# Fitting a helical minibinder to a DUF5666 domain

How does a pair of helices cover a surface where aromatic and aliphatic side chains lie among charged residues and loops? Nonpolar groups gain from burial, while polar groups need partners to replace the water they lose. Our target, a DUF5666 domain-containing protein from Alphaproteobacteria, poses this problem to a 75-residue minibinder. Every structure and binding effect here is computed rather than measured.

Target: MTDTPRTRVRTWGLAIVALATAFAQTADAHHSFGKFDMGKLTTLTGTVREFTWANPHTWLIVMVKKANGTTEQWALVGSSPNMMSRWGWNASDIKVGDKVTVDVHPGRDGTAIGAMQTVFTARGKVLGDPAGSTGQALAGGPSQVPTKPQGQPYK

Starting binder, our first lead: MRLSNDEIIDLAIAFRRLMKRVTEERARERREREEAGEAGTPEALAYDALMDAIEEAVTDAMIDLFTELLRENRQ

Predicted starting complex, target first:
């Protein structure tokens, strides 16, 4: 009978593995980059609802106010913290409530999920996601990140 | 019956918060082993590598699932 915090974490880990195994059966036919339109770039402007700096992928949720007055949530997938740190990111660069502009590769058929490419932060720092552009870490690294938004404005 | 786009995003946020908590707890456990002089055994390294791979696979599968649910809602 072991009811320690470490035992609870391992139990939750096993439960998540079982759940993921069931979902992996349905997802095996889909490659991860197939859900994003990497030939399309959309510029979002909005307010950060969530920024999750964690392995294996960072996660950025942006609340985007559309021209018709409604608000739409966008879920943006980024690279791992280690990869993004090598490109100049810090976990504190984005905080809940910040206004940001983001170039994203949107989901196919215009779904509100995307691969983030470049984040223009509230304080003026510009941060590129290594996996969001061509997927190639370029020899120049972060110096190849655009200095201003490049996508089509999202309406 | 099917979930709205907002419900799908809310579930995705909840999932990511759960996975972050698991990752943070594992990081704390690694630090405790290091402080106790128990880091770096072959068993500990193998366990951590396995759990890292599982977290990656789970997160990728869940991103794929949420992406597909959002796509289906456009139809």
């Amino acid at each position: 009978m072991t009811d320690t915090p470490r035992t609870r974490v391992r139990t939750w880990g096993l439960a998540i593995v079982a759940l993921a195994t069931a979902f992996a059966q349905t997802a095996d036919a889909h490659h991860s980059f197939g859900k994003f339109d990497m030939g399309k770039l959309t510029t979002l402007t909005g307010t950060v609802r969530e920024f999750t700096w964690a392995n294996p992928h960072t996660w950025l949720i942006v609340m985007v106010k559309k021209a018709n007055g409604t608000t739409e949530q966008w879920a943006l997938v980024g690279s791992s913290p280690n990869m993004m740190s090598r490109w100049g990111w810090n976990a504190s660069d984005i905080k809940v409530g910040d206004k940001v502009t983001v170039d994203v590769h949107p989901g196919r058929d215009g779904t509100a999920i995307g691969a983030m490419q470049t984040v223009f932060t509230a304080r003026g720092k510009v941060l590129g996601d290594p996996a969001g552009s061509t997927g190639q870490a370029l020899a120049g690294g972060p110096s190849q990140v655009p200095t201003k938004p490049q996508g089509q404005p999202y309406k | 019956m099917r979930l709205s786009n907002d419900e799908i995003i809310d579930l995705a946020i909840a999932f990511r918060r759960l996975m972050k908590r698991v990752t943070e707890e594992r990081a704390r456990e690694r630090r405790e082993r290091e402080e106790a002089g128990e880091a770096g055994t072959p068993e500990a390294l193998a366990y951590d590598a396995l759990m890292d791979a599982i977290e990656e696979a789970v997160t990728d599968a869940m991103i794929d699932l949420f992406t597909e649910l959002l796509r289906e809602n456009r139809q």

## M62A

What happens when M62A trims a side chain in the binder's second helix? Predicted binding is unchanged. Methionine has no lasting target partner, whereas alanine meets target F23. Binder T67 and L70 lose their packing against target K35 and T111, respectively, and we keep M62.

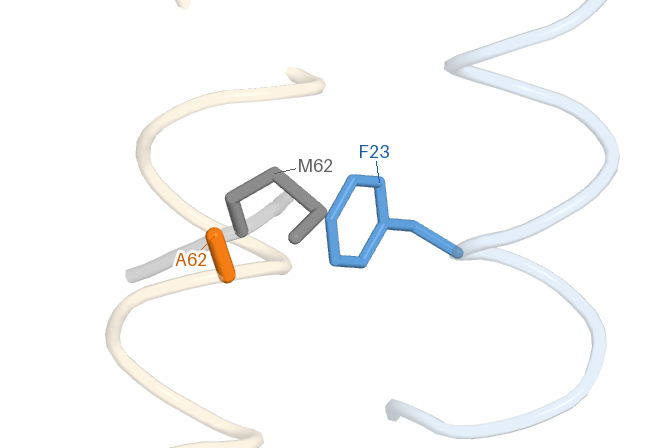
M62A beside target F23, with the old side chain gray, the new one orange and the target residue blue. In every panel, a dashed line is a polar contact in that particular model; the text counts only contacts that most of the models share.

## D6G

How does the first helix take D6G, which removes a side chain altogether? The change is predicted to be tolerated. Aspartate only grazes target Q73, and glycine brushes target R49 and Q73, so little seems at stake, although binder L70 loses target T111. The current lead stays.

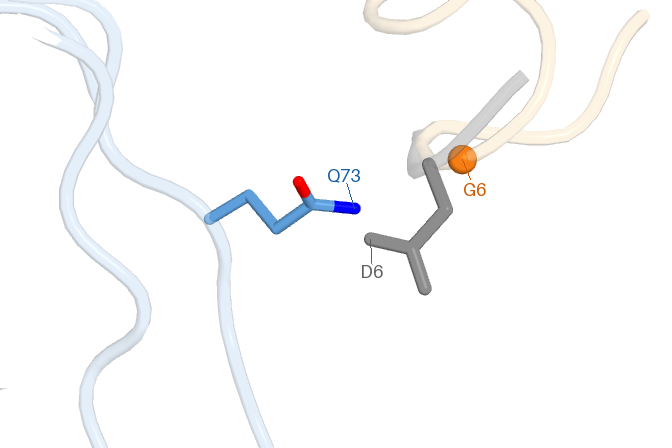
D6G near target Q73, with the old binder laid onto the new pose.

## E29D

Does shortening an acid in the first helix with E29D matter? The mutant ranks about the same and is set aside. Neither acid holds a target contact. Elsewhere, binder R74 loses its hydrogen bond to the backbone of target D109 at no evident cost.

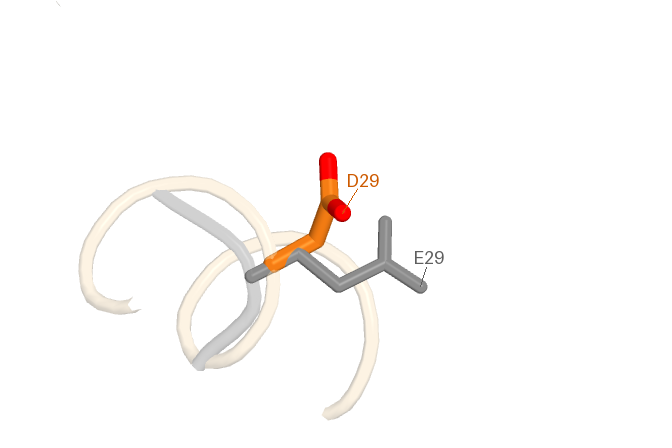
E29D, with the old binder laid onto the new pose and no target residue close enough to draw.

## I54Y

What does an aromatic ring do in the second helix, as in I54Y? The calculation is indifferent. Isoleucine skims target V17, while tyrosine rests against target I16 and A20, and binder T67 loses target K35. The added nonpolar contact brings no net gain, so I54 stays.

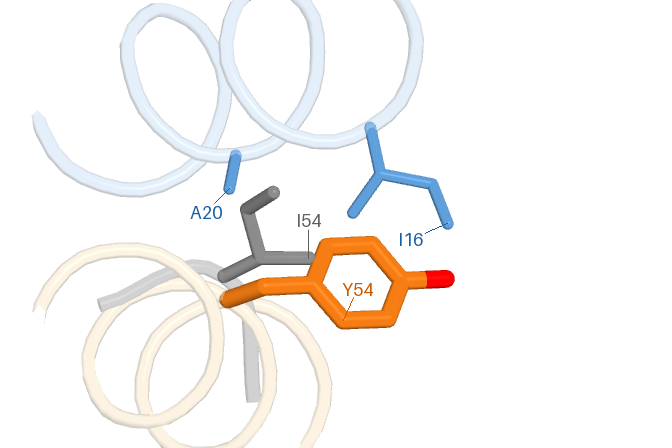
I54Y with target I16 and A20, the old binder overlaid on the new pose.

## E25D

Suppose E25D draws a negative charge closer to the first helix: what follows? Predicted binding holds level. Glutamate has no regular partner, and aspartate only brushes target V9, which has little to offer a carboxylate. We retain E25.

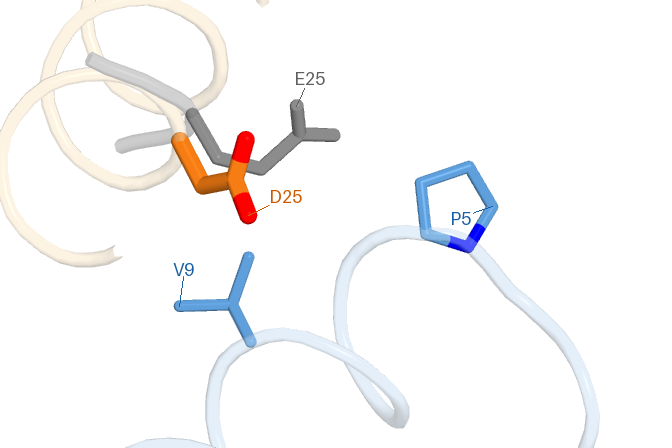
E25D near target P5 and V9.

## E32Q

What if E32Q removes a charge from that helix? This is predicted to be tolerated, and is not carried forward. Neither acid nor amide engages the target steadily. Binder D64 adds packing against target K35, while binder T67 loses target I113.

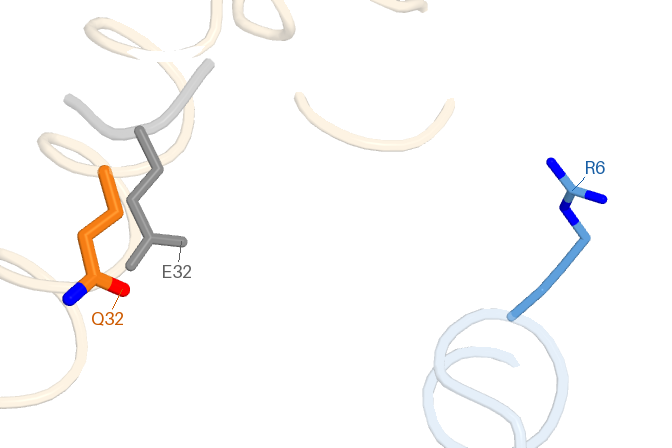
E32Q near target R6.

## V58F

How does V58F, a larger hydrophobic residue in the second helix, fare? It ranks alongside the current lead, which we keep. Valine lies against target A20, but phenylalanine finds no stable contact. A bigger side chain does not automatically make more interface.

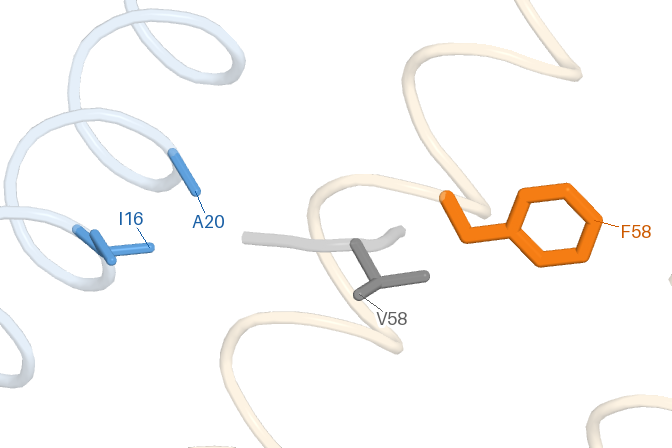
V58F with target I16 and A20.

## L18I

Does moving a side-chain branch with L18I make a difference? Predicted binding is essentially the same. This first-helix position has no sustained target contact with either isomer, which probably explains the indifference. Leucine remains.

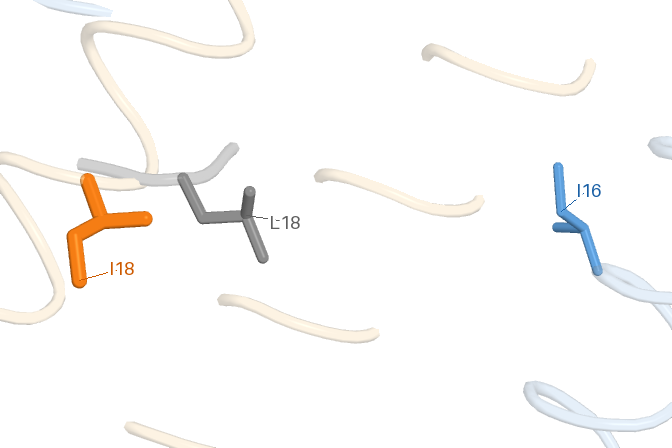
L18I near target I16.

## V58T

What about V58T, which swaps a methyl for a hydroxyl? The calculation has no preference, and valine stays. Like phenylalanine, threonine gives up the contact with target A20. Together, these mutants suggest that this contact contributes little.

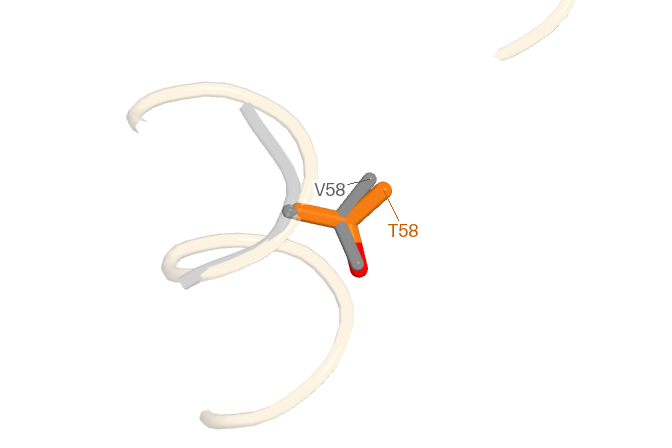
V58T, with the old binder overlaid on the new pose and no target residue near enough to show.

## T23N

What comes of placing an amide in the first helix with T23N? Predicted binding is improved. Threonine hardly reaches target N55, whereas asparagine settles against target A54 and N55 and hydrogen-bonds to the N55 backbone.

Loops often leave backbone groups available, and the longer reach of the amide plausibly suits this one. Binder Y47 and I54 also gain packing against target V9 and I16, respectively. This mutant becomes the current lead.

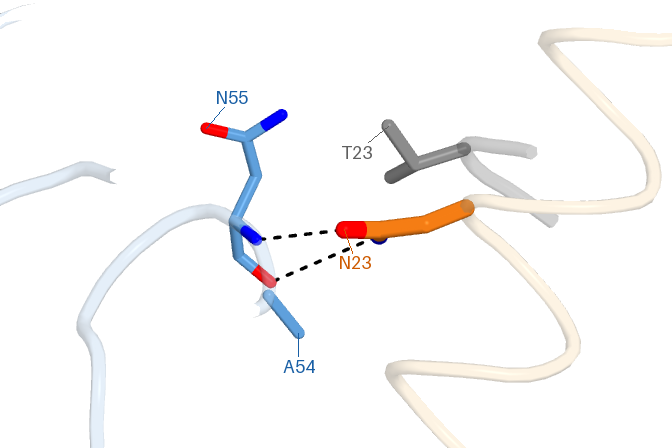
T23N with target A54 and N55.

## E43Q

With N23 in place, what does neutralizing a second-helix acid through E43Q do? The ranking hardly moves. Glutamate has only a glancing contact with target R6, apparently too slight for its charge to matter, and glutamine has no steady partner. Binder R74 gains a hydrogen bond to the backbone of target G110, but the current lead stands.

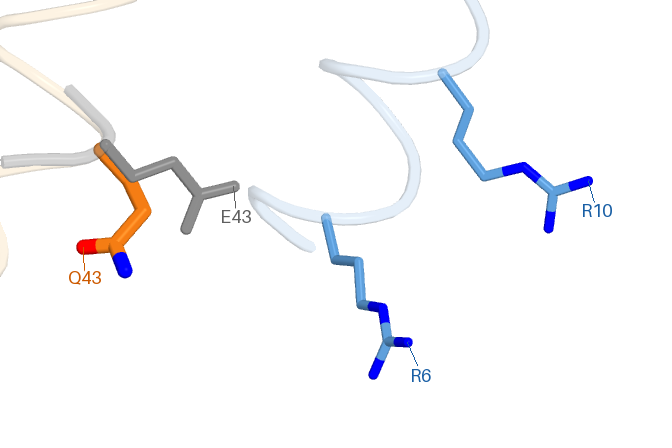
E43Q near target R6 and R10.

## I54L

How does the isomeric change I54L compare? It is predicted to be neutral. Both residues lie against target I16, so the exact branching seems unimportant. The bond from binder R74 to the target G110 backbone appears again, and we keep isoleucine.

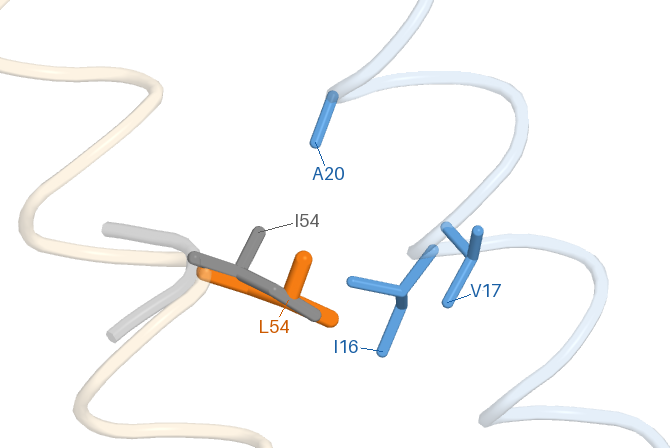
I54L with target I16, V17 and A20.

## D64K

What happens when D64K reverses a charge in the second helix? Predicted binding is reduced. Aspartate forms a salt bridge with target K35, while lysine merely skirts target D28 and K35.

Replacing an attractive pair with two positive charges is the likely cost. New hydrogen bonds from binder R16 and R74 to the backbones of target N55 and G110 do not make up for it, and D64 stays.

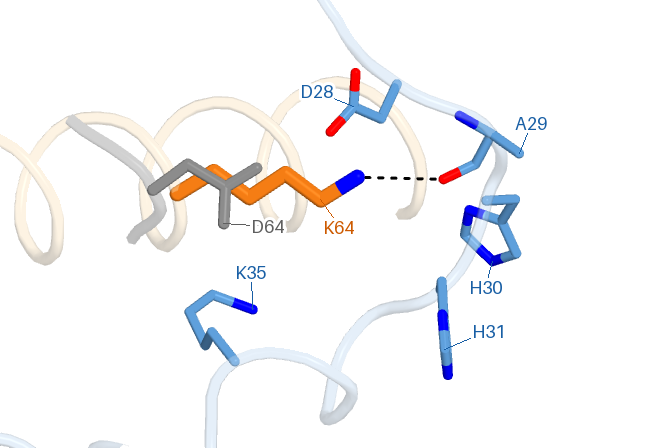
D64K with target D28, A29, H30, H31 and K35.

## E55R

And what of E55R, a charge reversal earlier in that helix? It is predicted to be severely damaging, and we keep E55. Glutamate makes only faint contact with target N55 and P56, yet with arginine the binder cannot be placed reliably on the target. Bulk or charge may be responsible, but the contacts do not explain so large an effect.

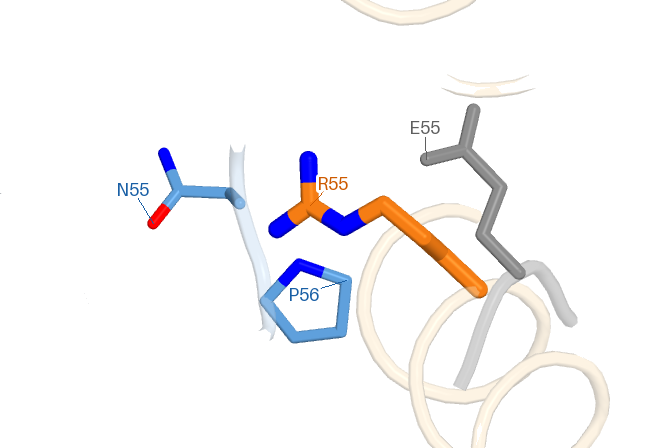
E55R near target N55 and P56.

## D60Q

What does D60Q, from a short acid to a longer amide, do in the second helix? Predicted binding is unchanged. Aspartate sits against target S32, and glutamine keeps no regular contact. Binder M51 and I54 also let go of target I16, suggesting that these contacts are dispensable. The change is not kept.

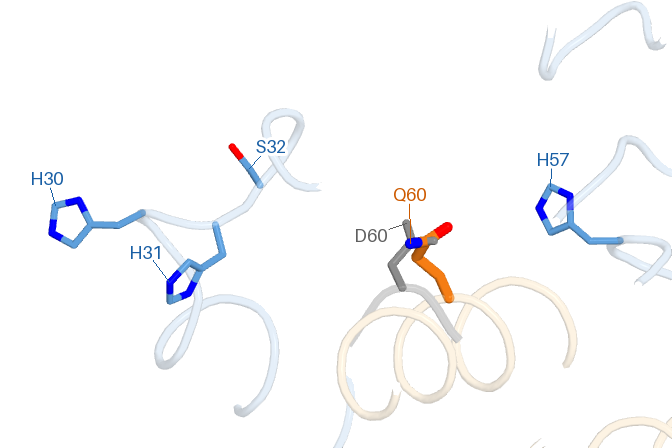
D60Q with target H30, H31, S32 and H57.

## L70M

How does L70M play out near the end of the second helix? The calculation favors it. Leucine touches target T111 and I113; methionine keeps both and adds target A112. Its flexible, unbranched chain may follow this junction of loop and strand more closely.

Elsewhere, binder I9 gains target A75, binder A61 gains target F23, and binder R16 bonds to the target N55 backbone. L70M joins T23N in the current lead.

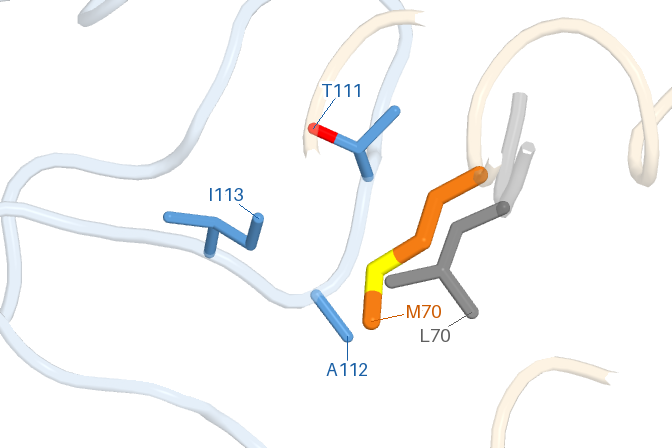
L70M with target T111, A112 and I113.

## R16A

What follows when R16A cuts a long, charged side chain in the first helix down to a methyl? The mutant ranks far better. Arginine lies against target T52 and W59 and hydrogen-bonds to the backbones of target A54, N55 and H57. Alanine gives up those bonds but keeps both packing partners.

Around it, binder F15 reaches target W59, binder I9 reaches target W74, and binder K20 bonds to the target W53 backbone. Binder A12, I54 and A61 lose target W59, I16 and F23, respectively. A small residue probably lets the helix seat better and avoids the cost of stripping water from a charge. We carry R16A forward.

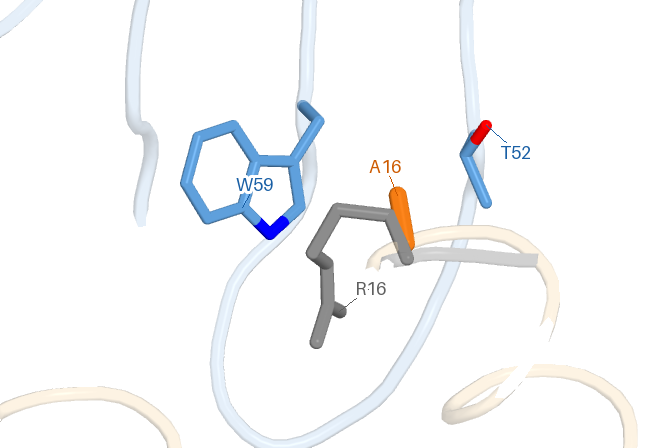
R16A with target T52 and W59, the old binder laid onto the new pose.

## A16M

What does the same position make of A16M, which adds length without charge? It is disfavored by the calculation. Methionine keeps target T52 and W59 and adds target I61, but the pose shifts. Binder F15 and F66 both lose target W59, and binder I9 loses target W74. Since arginine and methionine both trail alanine, bulk seems to be a problem here regardless of charge. A16 stays.

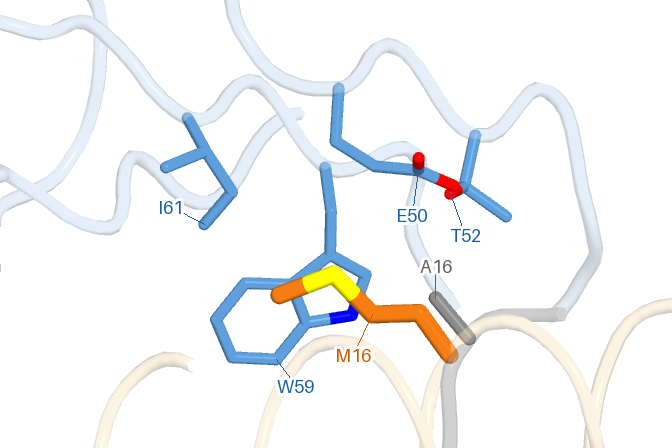
A16M with target E50, T52, W59 and I61.

## R16A+T23N+L70M

The best design overall carries R16A+T23N+L70M. It ranks far better than the start, and its interface is predicted with confidence.

Final binder: MRLSNDEIIDLAIAFARLMKRVNEERARERREREEAGEAGTPEALAYDALMDAIEEAVTDAMIDLFTELMRENRQ

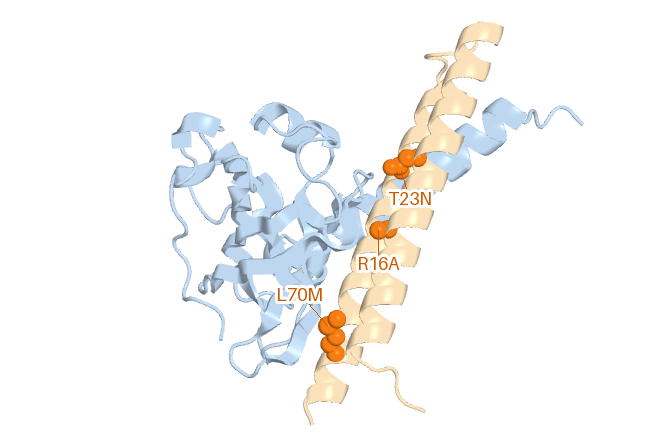
The final complex, with the target pale blue, the binder pale orange and the side chains that differ from the start as orange spheres.

So what does this target want? The predictions favor a nonpolar cover for target W59, made of binder F15, I63, F66 and, most tellingly, a small A16. Binder I9 and I13 extend the packing across the target's strands. At the loops, the calculation prefers asparagine at binder position 23, bonding to the target N55 backbone, and methionine at 70, lying along target T111 to I113.

Charged residues complete the modelled interface. Binder D10, R17 and R71 pair with target R49, E50 and D109, while binder K20 and R74 bond to loop backbones, though no mutant tests these directly. The predictions favor keeping the binder's acids at 64, beside target K35, and at 55, beside target P56. They give no reward for the larger aromatics tried at binder positions 54 and 58, and they argue against lysine at 64, arginine at 55 and long side chains at 16.